Client: What is the target, and where is the site?

Consultant: It is a DUF3717 domain-containing protein from Burkholderiales, possibly just one domain of it. The site is a largely nonpolar helical surface with polar edges and an adjoining loop.

Client: The target sequence is: MDITLSELEEAINYWRSLRPSRGEERALSPEVDALATVYAMMIFKQEKTIPMEQIDHTSQQLLESWRNKGN

The starting nanobody, numbered sequentially along its chain, is: QVQLVESGGGLVQAGGSLRLSCAASRRLDDNVVMAWFRQAPGKEREFVAKIKWSGGSTTYGDSVKGRFTISRDNAEYLVYLQMDSLKPEDTAVYYCAAVTLTFSGGKIIPEEYWGQGTQVTVSS

Computed backbone of the complex, before any changes:
Amino acid sequence: MDITLSELEEAINYWRSLRPSRGEERALSPEVDALATVYAMMIFKQEKTIPMEQIDHTSQQLLESWRNKGN
Amino acid sequence: QVQLVESGGGLVQAGGSLRLSCAASRRLDDNVVMAWFRQAPGKEREFVAKIKWSGGSTTYGDSVKGRFTISRDNAEYLVYLQMDSLKPEDTAVYYCAAVTLTFSGGKIIPEEYWGQGTQVTVSS
Repeated sequence: MDITLSELEEAINYWRSLRPSRGEERALSPEVDALATVYAMMIFKQEKTIPMEQIDHTSQQLLESWRNKGN
Repeated sequence: QVQLVESGGGLVQAGGSLRLSCAASRRLDDNVVMAWFRQAPGKEREFVAKIKWSGGSTTYGDSVKGRFTISRDNAEYLVYLQMDSLKPEDTAVYYCAAVTLTFSGGKIIPEEYWGQGTQVTVSS
């Protein structure tokens, strides 16, 4: 299963709404930081998609939760 | 804006060690991922190592895992790549790179920065 940059951006925004930055205004929540790292690596590699298997376990769980939010 | 300048490349014998440095022109914020990539003649650019500025999490490409170490020095805005047990197949131009992400409403705005590259040559 592949994840697109667009899907990842949607997932990042979902988790940003649930886990807003607190304390220091620029500090990302752990959930958002994990997904943002995947996004940054896709930019470096000029990849429009990434297989789920190549994503760290924490980020996989966050993406699955985002995909199942309407269920 | 961020400017990245690599240094430390050169010629080294197989089995030797070399340390690359990447100087950033200003302090990088917590949303920054810094990385090293390399490109050998006739090959595609290959991921070598990355480090999150916040928390210092590191990841390595399979071909260098256990031999290369990425690290940083916050006080001097430097990122290092320590290369040990060098092999002729490590010969390449090594690039330092960074990505910053800005969150503006529902938009994610990436900015990508690359250094000029430094040549590493490993002789047999």

How do they meet?

Consultant: The binder's CDR3 lies across target I12, R16, Y39 and I43, while CDR1 and framework residues help cover target F44. All structures and binding changes here are computational predictions, not observations. Each step edits the baseline, the best binder so far.

Client: What do K52→R in CDR2 and P110→L in CDR3 do?

Consultant: The pair is predicted to be deleterious, so the baseline stays. R52 keeps the salt bridge to target D33 but loses packing on T37. L110 covers target Y39 and I43 as proline does. Binder G105 also loses its backbone hydrogen bond to target R16. Either edit could be responsible.

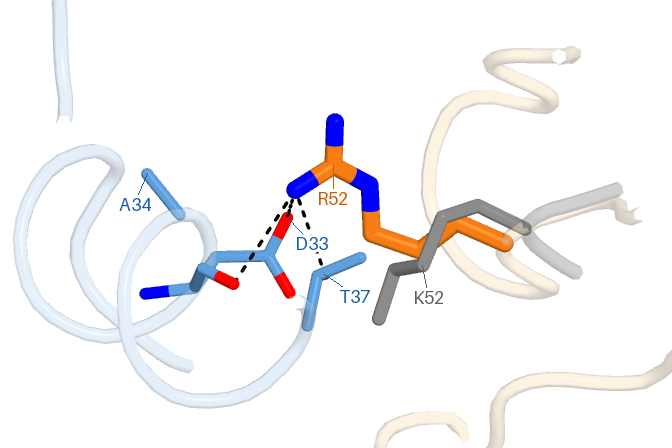
K52→R beside target D33, A34 and T37, with the old side chain gray, the new one orange and target residues blue. The close-ups each come from a single predicted structure, whose polar contacts are dashed; the description keeps to bonds found in a majority of the models.

Client: What about K107→T with E112→L, both in CDR3?

Consultant: Predicted affinity is higher, and both edits enter the baseline. E112 packs on target I43, whereas leucine reaches F44 too, plausibly suiting that nonpolar patch better than a charge does. T107 gives up lysine's marginal contact with target E9, and binder I108 loses its backbone hydrogen bond there. This step cannot divide the credit.

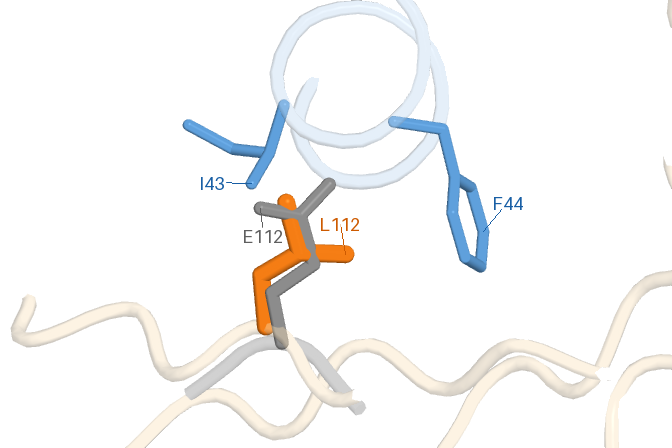
E112→L beside target I43 and F44.

Client: And A35→W in CDR1 with F103→H in CDR3?

Consultant: These are predicted to impair binding severely, leaving no reliable pose, and are dropped. In the baseline, A35 sits against target F44, and F103 against target R16 and L28. Tryptophan may be too bulky, or histidine too polar, or both.

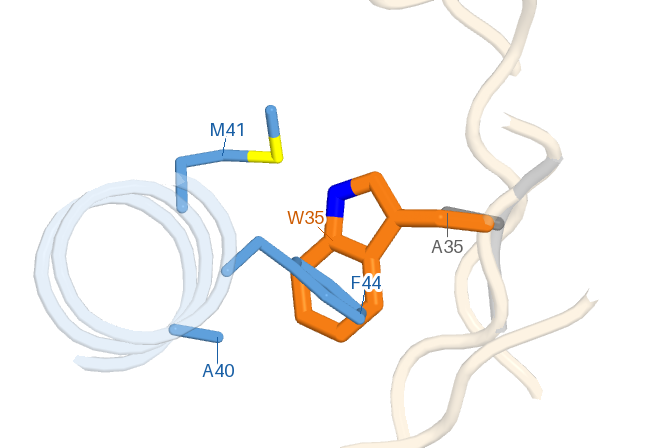
A35→W laid onto the baseline pose, with target A40, M41 and F44.

Client: How does I108→W in CDR3 fare?

Consultant: Predicted affinity is much lower, so isoleucine stays. It packs on target E9, I12 and Y39; tryptophan instead lies against R16, with a backbone hydrogen bond to N13. The pose shifts, separating binder F103 from target L28 and breaking the G105 bond to target R16. The large ring probably cannot fit isoleucine's space.

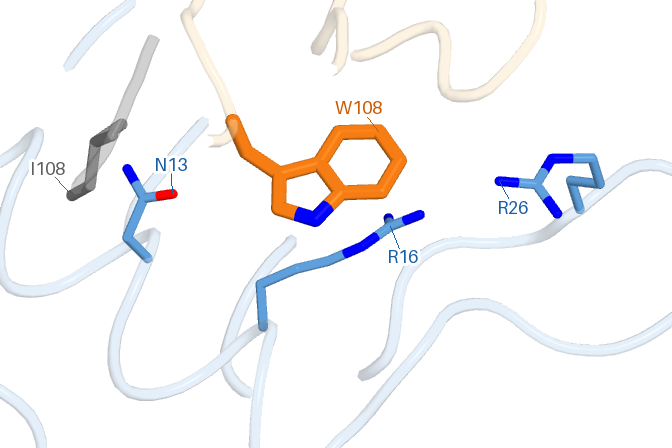
I108→W with target N13, R16 and R26, the old binder laid onto the new pose.

Client: What happens with R27→S and N31→Y in CDR1?

Consultant: Together they are predicted to be neutral and are not kept. Position 27 makes no lasting contact either way. Y31 retains asparagine's packing on target L28, adds A36, and hydrogen-bonds to D33 and T37. The extra contacts bring no net gain, perhaps because those polar groups must shed water first.

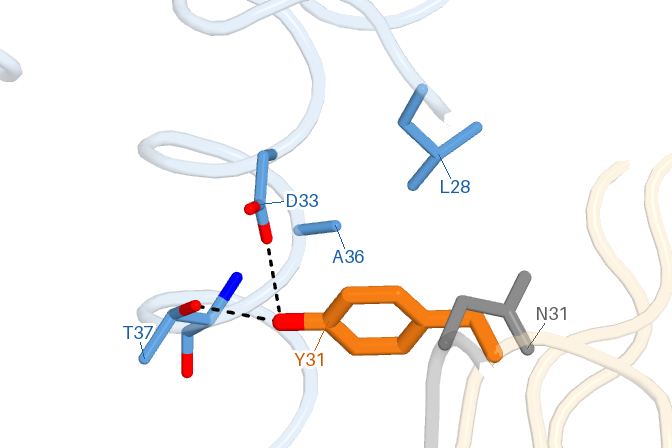
N31→Y among target L28, D33, A36 and T37.

Client: And D30→E in CDR1 with V99→P in CDR3?

Consultant: The combination is predicted to be strongly deleterious, with no dependable pose, and is discarded. D30 has no stable target contact, while V99 nestles among target A40, I43 and F44. Proline may distort the backbone at that central spot, though its effect is not isolated.

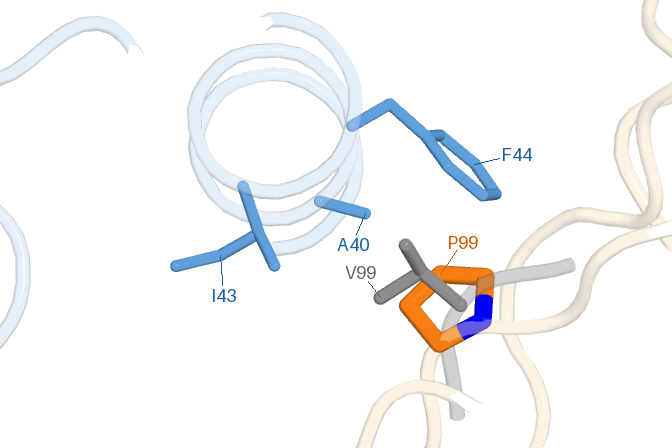
V99→P near target A40, I43 and F44.

Client: What does D30→L do alone?

Consultant: It is predicted to be neutral, so aspartate remains. Leucine adds packing on target E25, but a nonpolar group probably gains little against a charged loop residue.

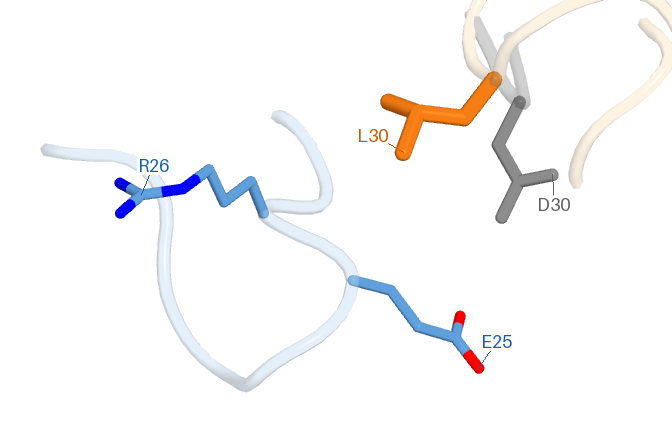
D30→L near target E25 and R26.

Client: How about A35→S in CDR1 with A98→T in CDR3?

Consultant: Predicted affinity is about the same, and neither is adopted. S35 packs on target F44 like alanine, and position 98 still only grazes it. Binder V32 gains target A36 while binder V33 loses target A40. A small side chain seems sufficient at 35.

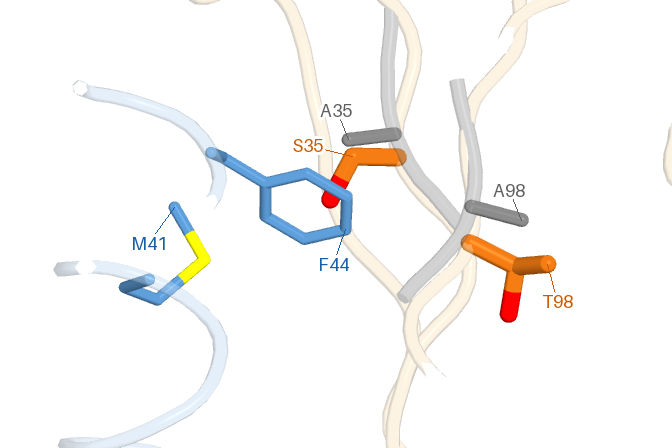
A35→S and A98→T with target M41 and F44.

Client: And L101→I in CDR3?

Consultant: This edit is predicted to improve binding and joins the baseline. Both isomers pack on target A36 and Y39, but binder F103 now also reaches target I12, and binder I108 reaches target N13. Branching nearer the backbone may seat the whole loop more snugly.

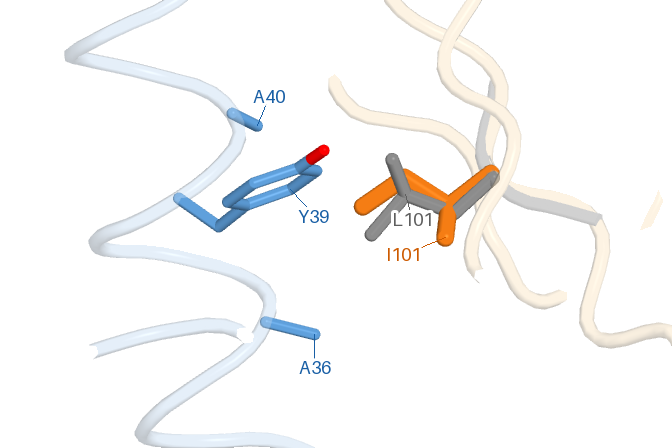
L101→I beside target A36, Y39 and A40.

Client: What comes of G106→T in CDR3?

Consultant: Predicted affinity is essentially unchanged, so glycine stays. The hydrogen bond to target N13 persists, presumably because it comes from the binder's backbone.

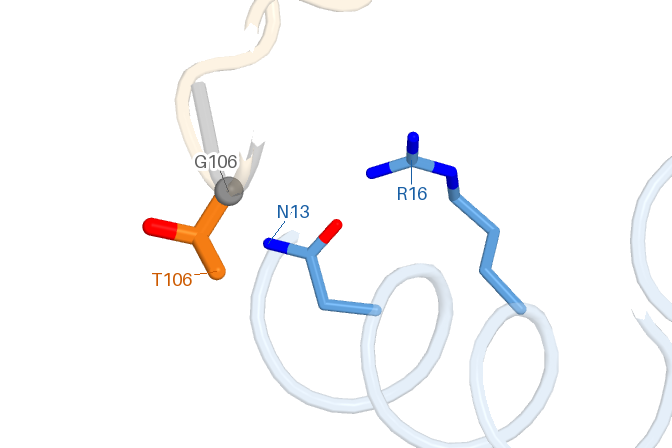
G106→T near target N13 and R16.

Client: And F103→P in CDR3?

Consultant: It is predicted to impair binding greatly and is set aside. Phenylalanine spans target I12, R16 and L28; proline touches only R16. The pose moves, binder N31 leaves target L28, and the G105 bond to target R16 breaks. The ring likely anchors the loop, and proline may also bend its backbone.

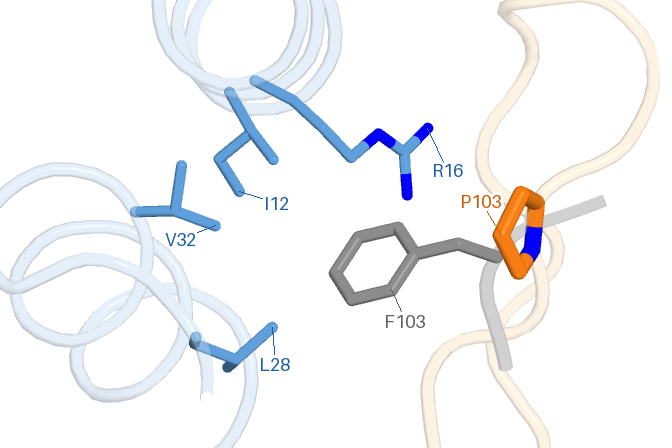
F103→P with target I12, R16, L28 and V32.

Client: What about V32→T in the binder's CDR1?

Consultant: The edit is predicted to be neutral and is not retained. Neither of these similarly shaped residues holds a contact with the target.

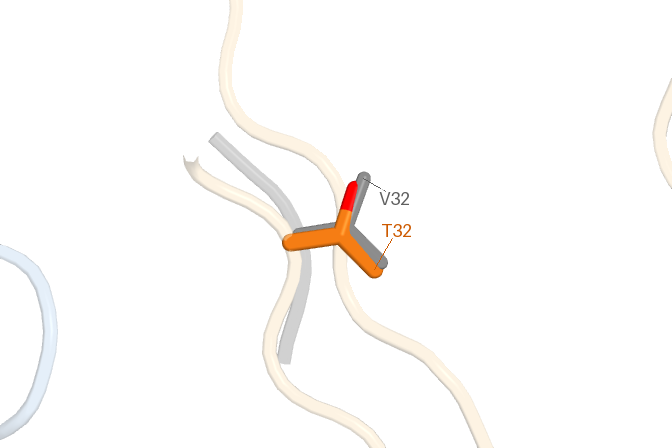
V32→T, with no target residue close enough to draw.

Client: And T100→S in CDR3?

Consultant: Predicted affinity stays about level, as does the baseline. Neither side chain engages the target steadily, so the lost methyl probably matters little.

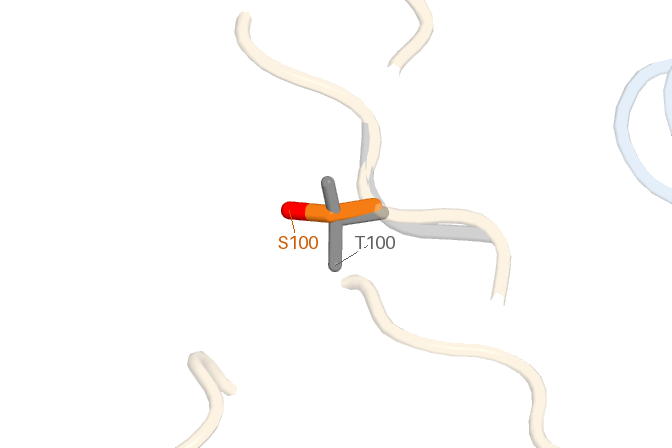
T100→S, with no target residue near enough to show.

Client: What does L112→N in CDR3 do?

Consultant: Predicted affinity is lower, so leucine stays. Asparagine keeps target I43 but loses F44, although binder W114 picks up that ring. Like the original glutamate, it is polar and misses F44, suggesting this position prefers a nonpolar residue that covers both.

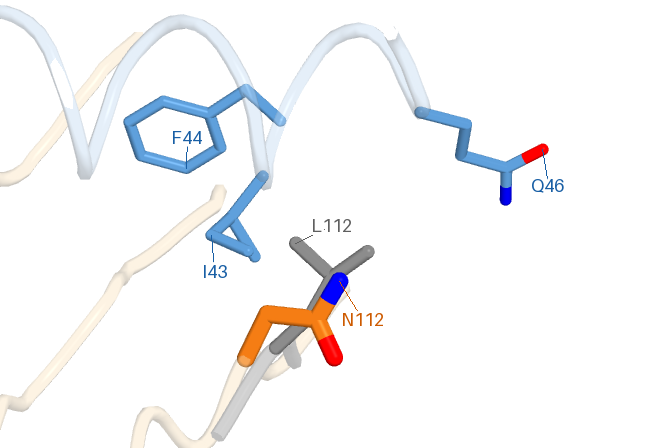
L112→N near target I43, F44 and Q46.

Client: How does P110→Y in CDR3 fare?

Consultant: It is predicted to be neutral, and proline remains. Either ring packs on target Y39 and I43. Binder F103 gains target V32 while binder I108 loses target N13, possibly an even trade.

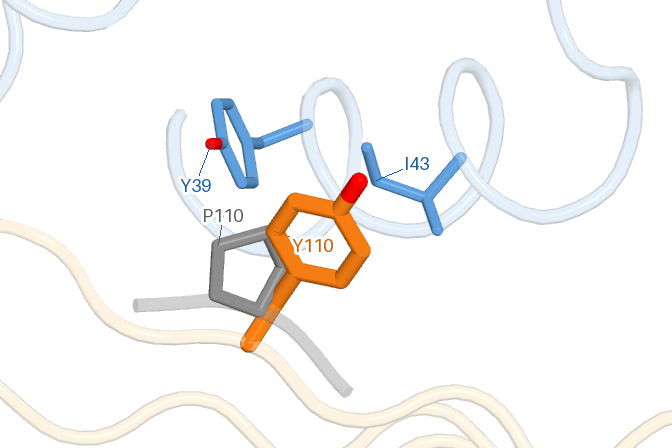
P110→Y beside target Y39 and I43.

Client: And S54→R in CDR2?

Consultant: This is predicted to be beneficial and is carried forward. Serine has no steady partner, whereas arginine packs on target E25 and A27 and hydrogen-bonds to the E25 backbone. Its length apparently gives the binder a new hold on the target's loop.

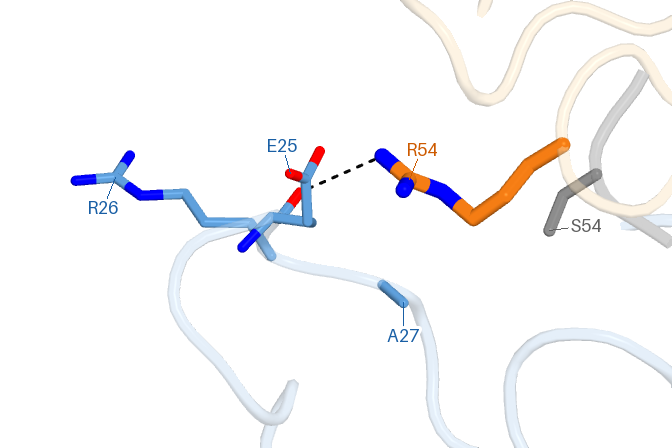
S54→R beside target E25, R26 and A27.

Client: What about S104→G with P110→Y, both in CDR3?

Consultant: The pair is predicted to impair binding and is not kept. S104 has no lasting contact, and glycine only brushes target R16. Y110 again covers target Y39 and I43, and binder I108 again loses target N13. Since P110→Y alone is predicted to be neutral on the previous baseline, suspicion falls on glycine or the combination. The contacts offer no clear explanation, though glycine may loosen the loop.

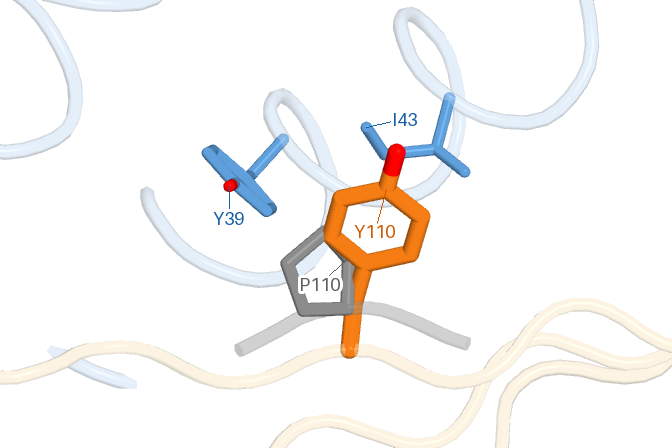
P110→Y next to target Y39 and I43.

Client: Which design is best overall?

Consultant: The one carrying S54→R, L101→I, K107→T and E112→L. Its interface is confidently modelled, and its predicted affinity is much higher than the starting nanobody's.

Its sequence is: QVQLVESGGGLVQAGGSLRLSCAASRRLDDNVVMAWFRQAPGKEREFVAKIKWRGGSTTYGDSVKGRFTISRDNAEYLVYLQMDSLKPEDTAVYYCAAVTITFSGGTIIPELYWGQGTQVTVSS

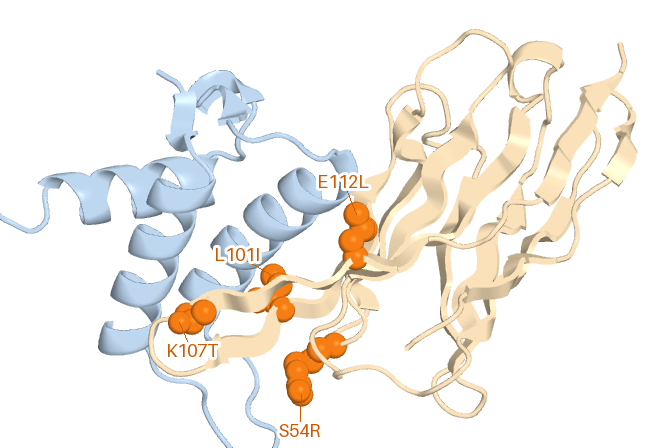
The final complex, with the target pale blue, the binder pale orange and side chains that differ from the start as orange spheres.

Client: So what does this target want from a binder?

Consultant: The predictions favor close-fitting nonpolar cover of its helices. That means binder V99 and L112 on target I43 and F44, a small residue at binder 35, and I101 on target A36 and Y39. They also favor binder F103 across target I12, R16 and L28, with compact I108 beside it and proline or tyrosine at 110.

Around that core, the best model has binder K52 paired with target D33, R54 reaching the target E25 backbone, and the backbone of binder G105 and G106 bonding to target R16 and N13.

The predictions argue against tryptophan at binder 108, proline at 103 and polar residues at 112. Tryptophan at 35, histidine at 103, proline at 99 and glycine at 104 are suspect, though seen only in pairs. Extra contacts alone, as at binder 30 and 31, need not raise predicted affinity.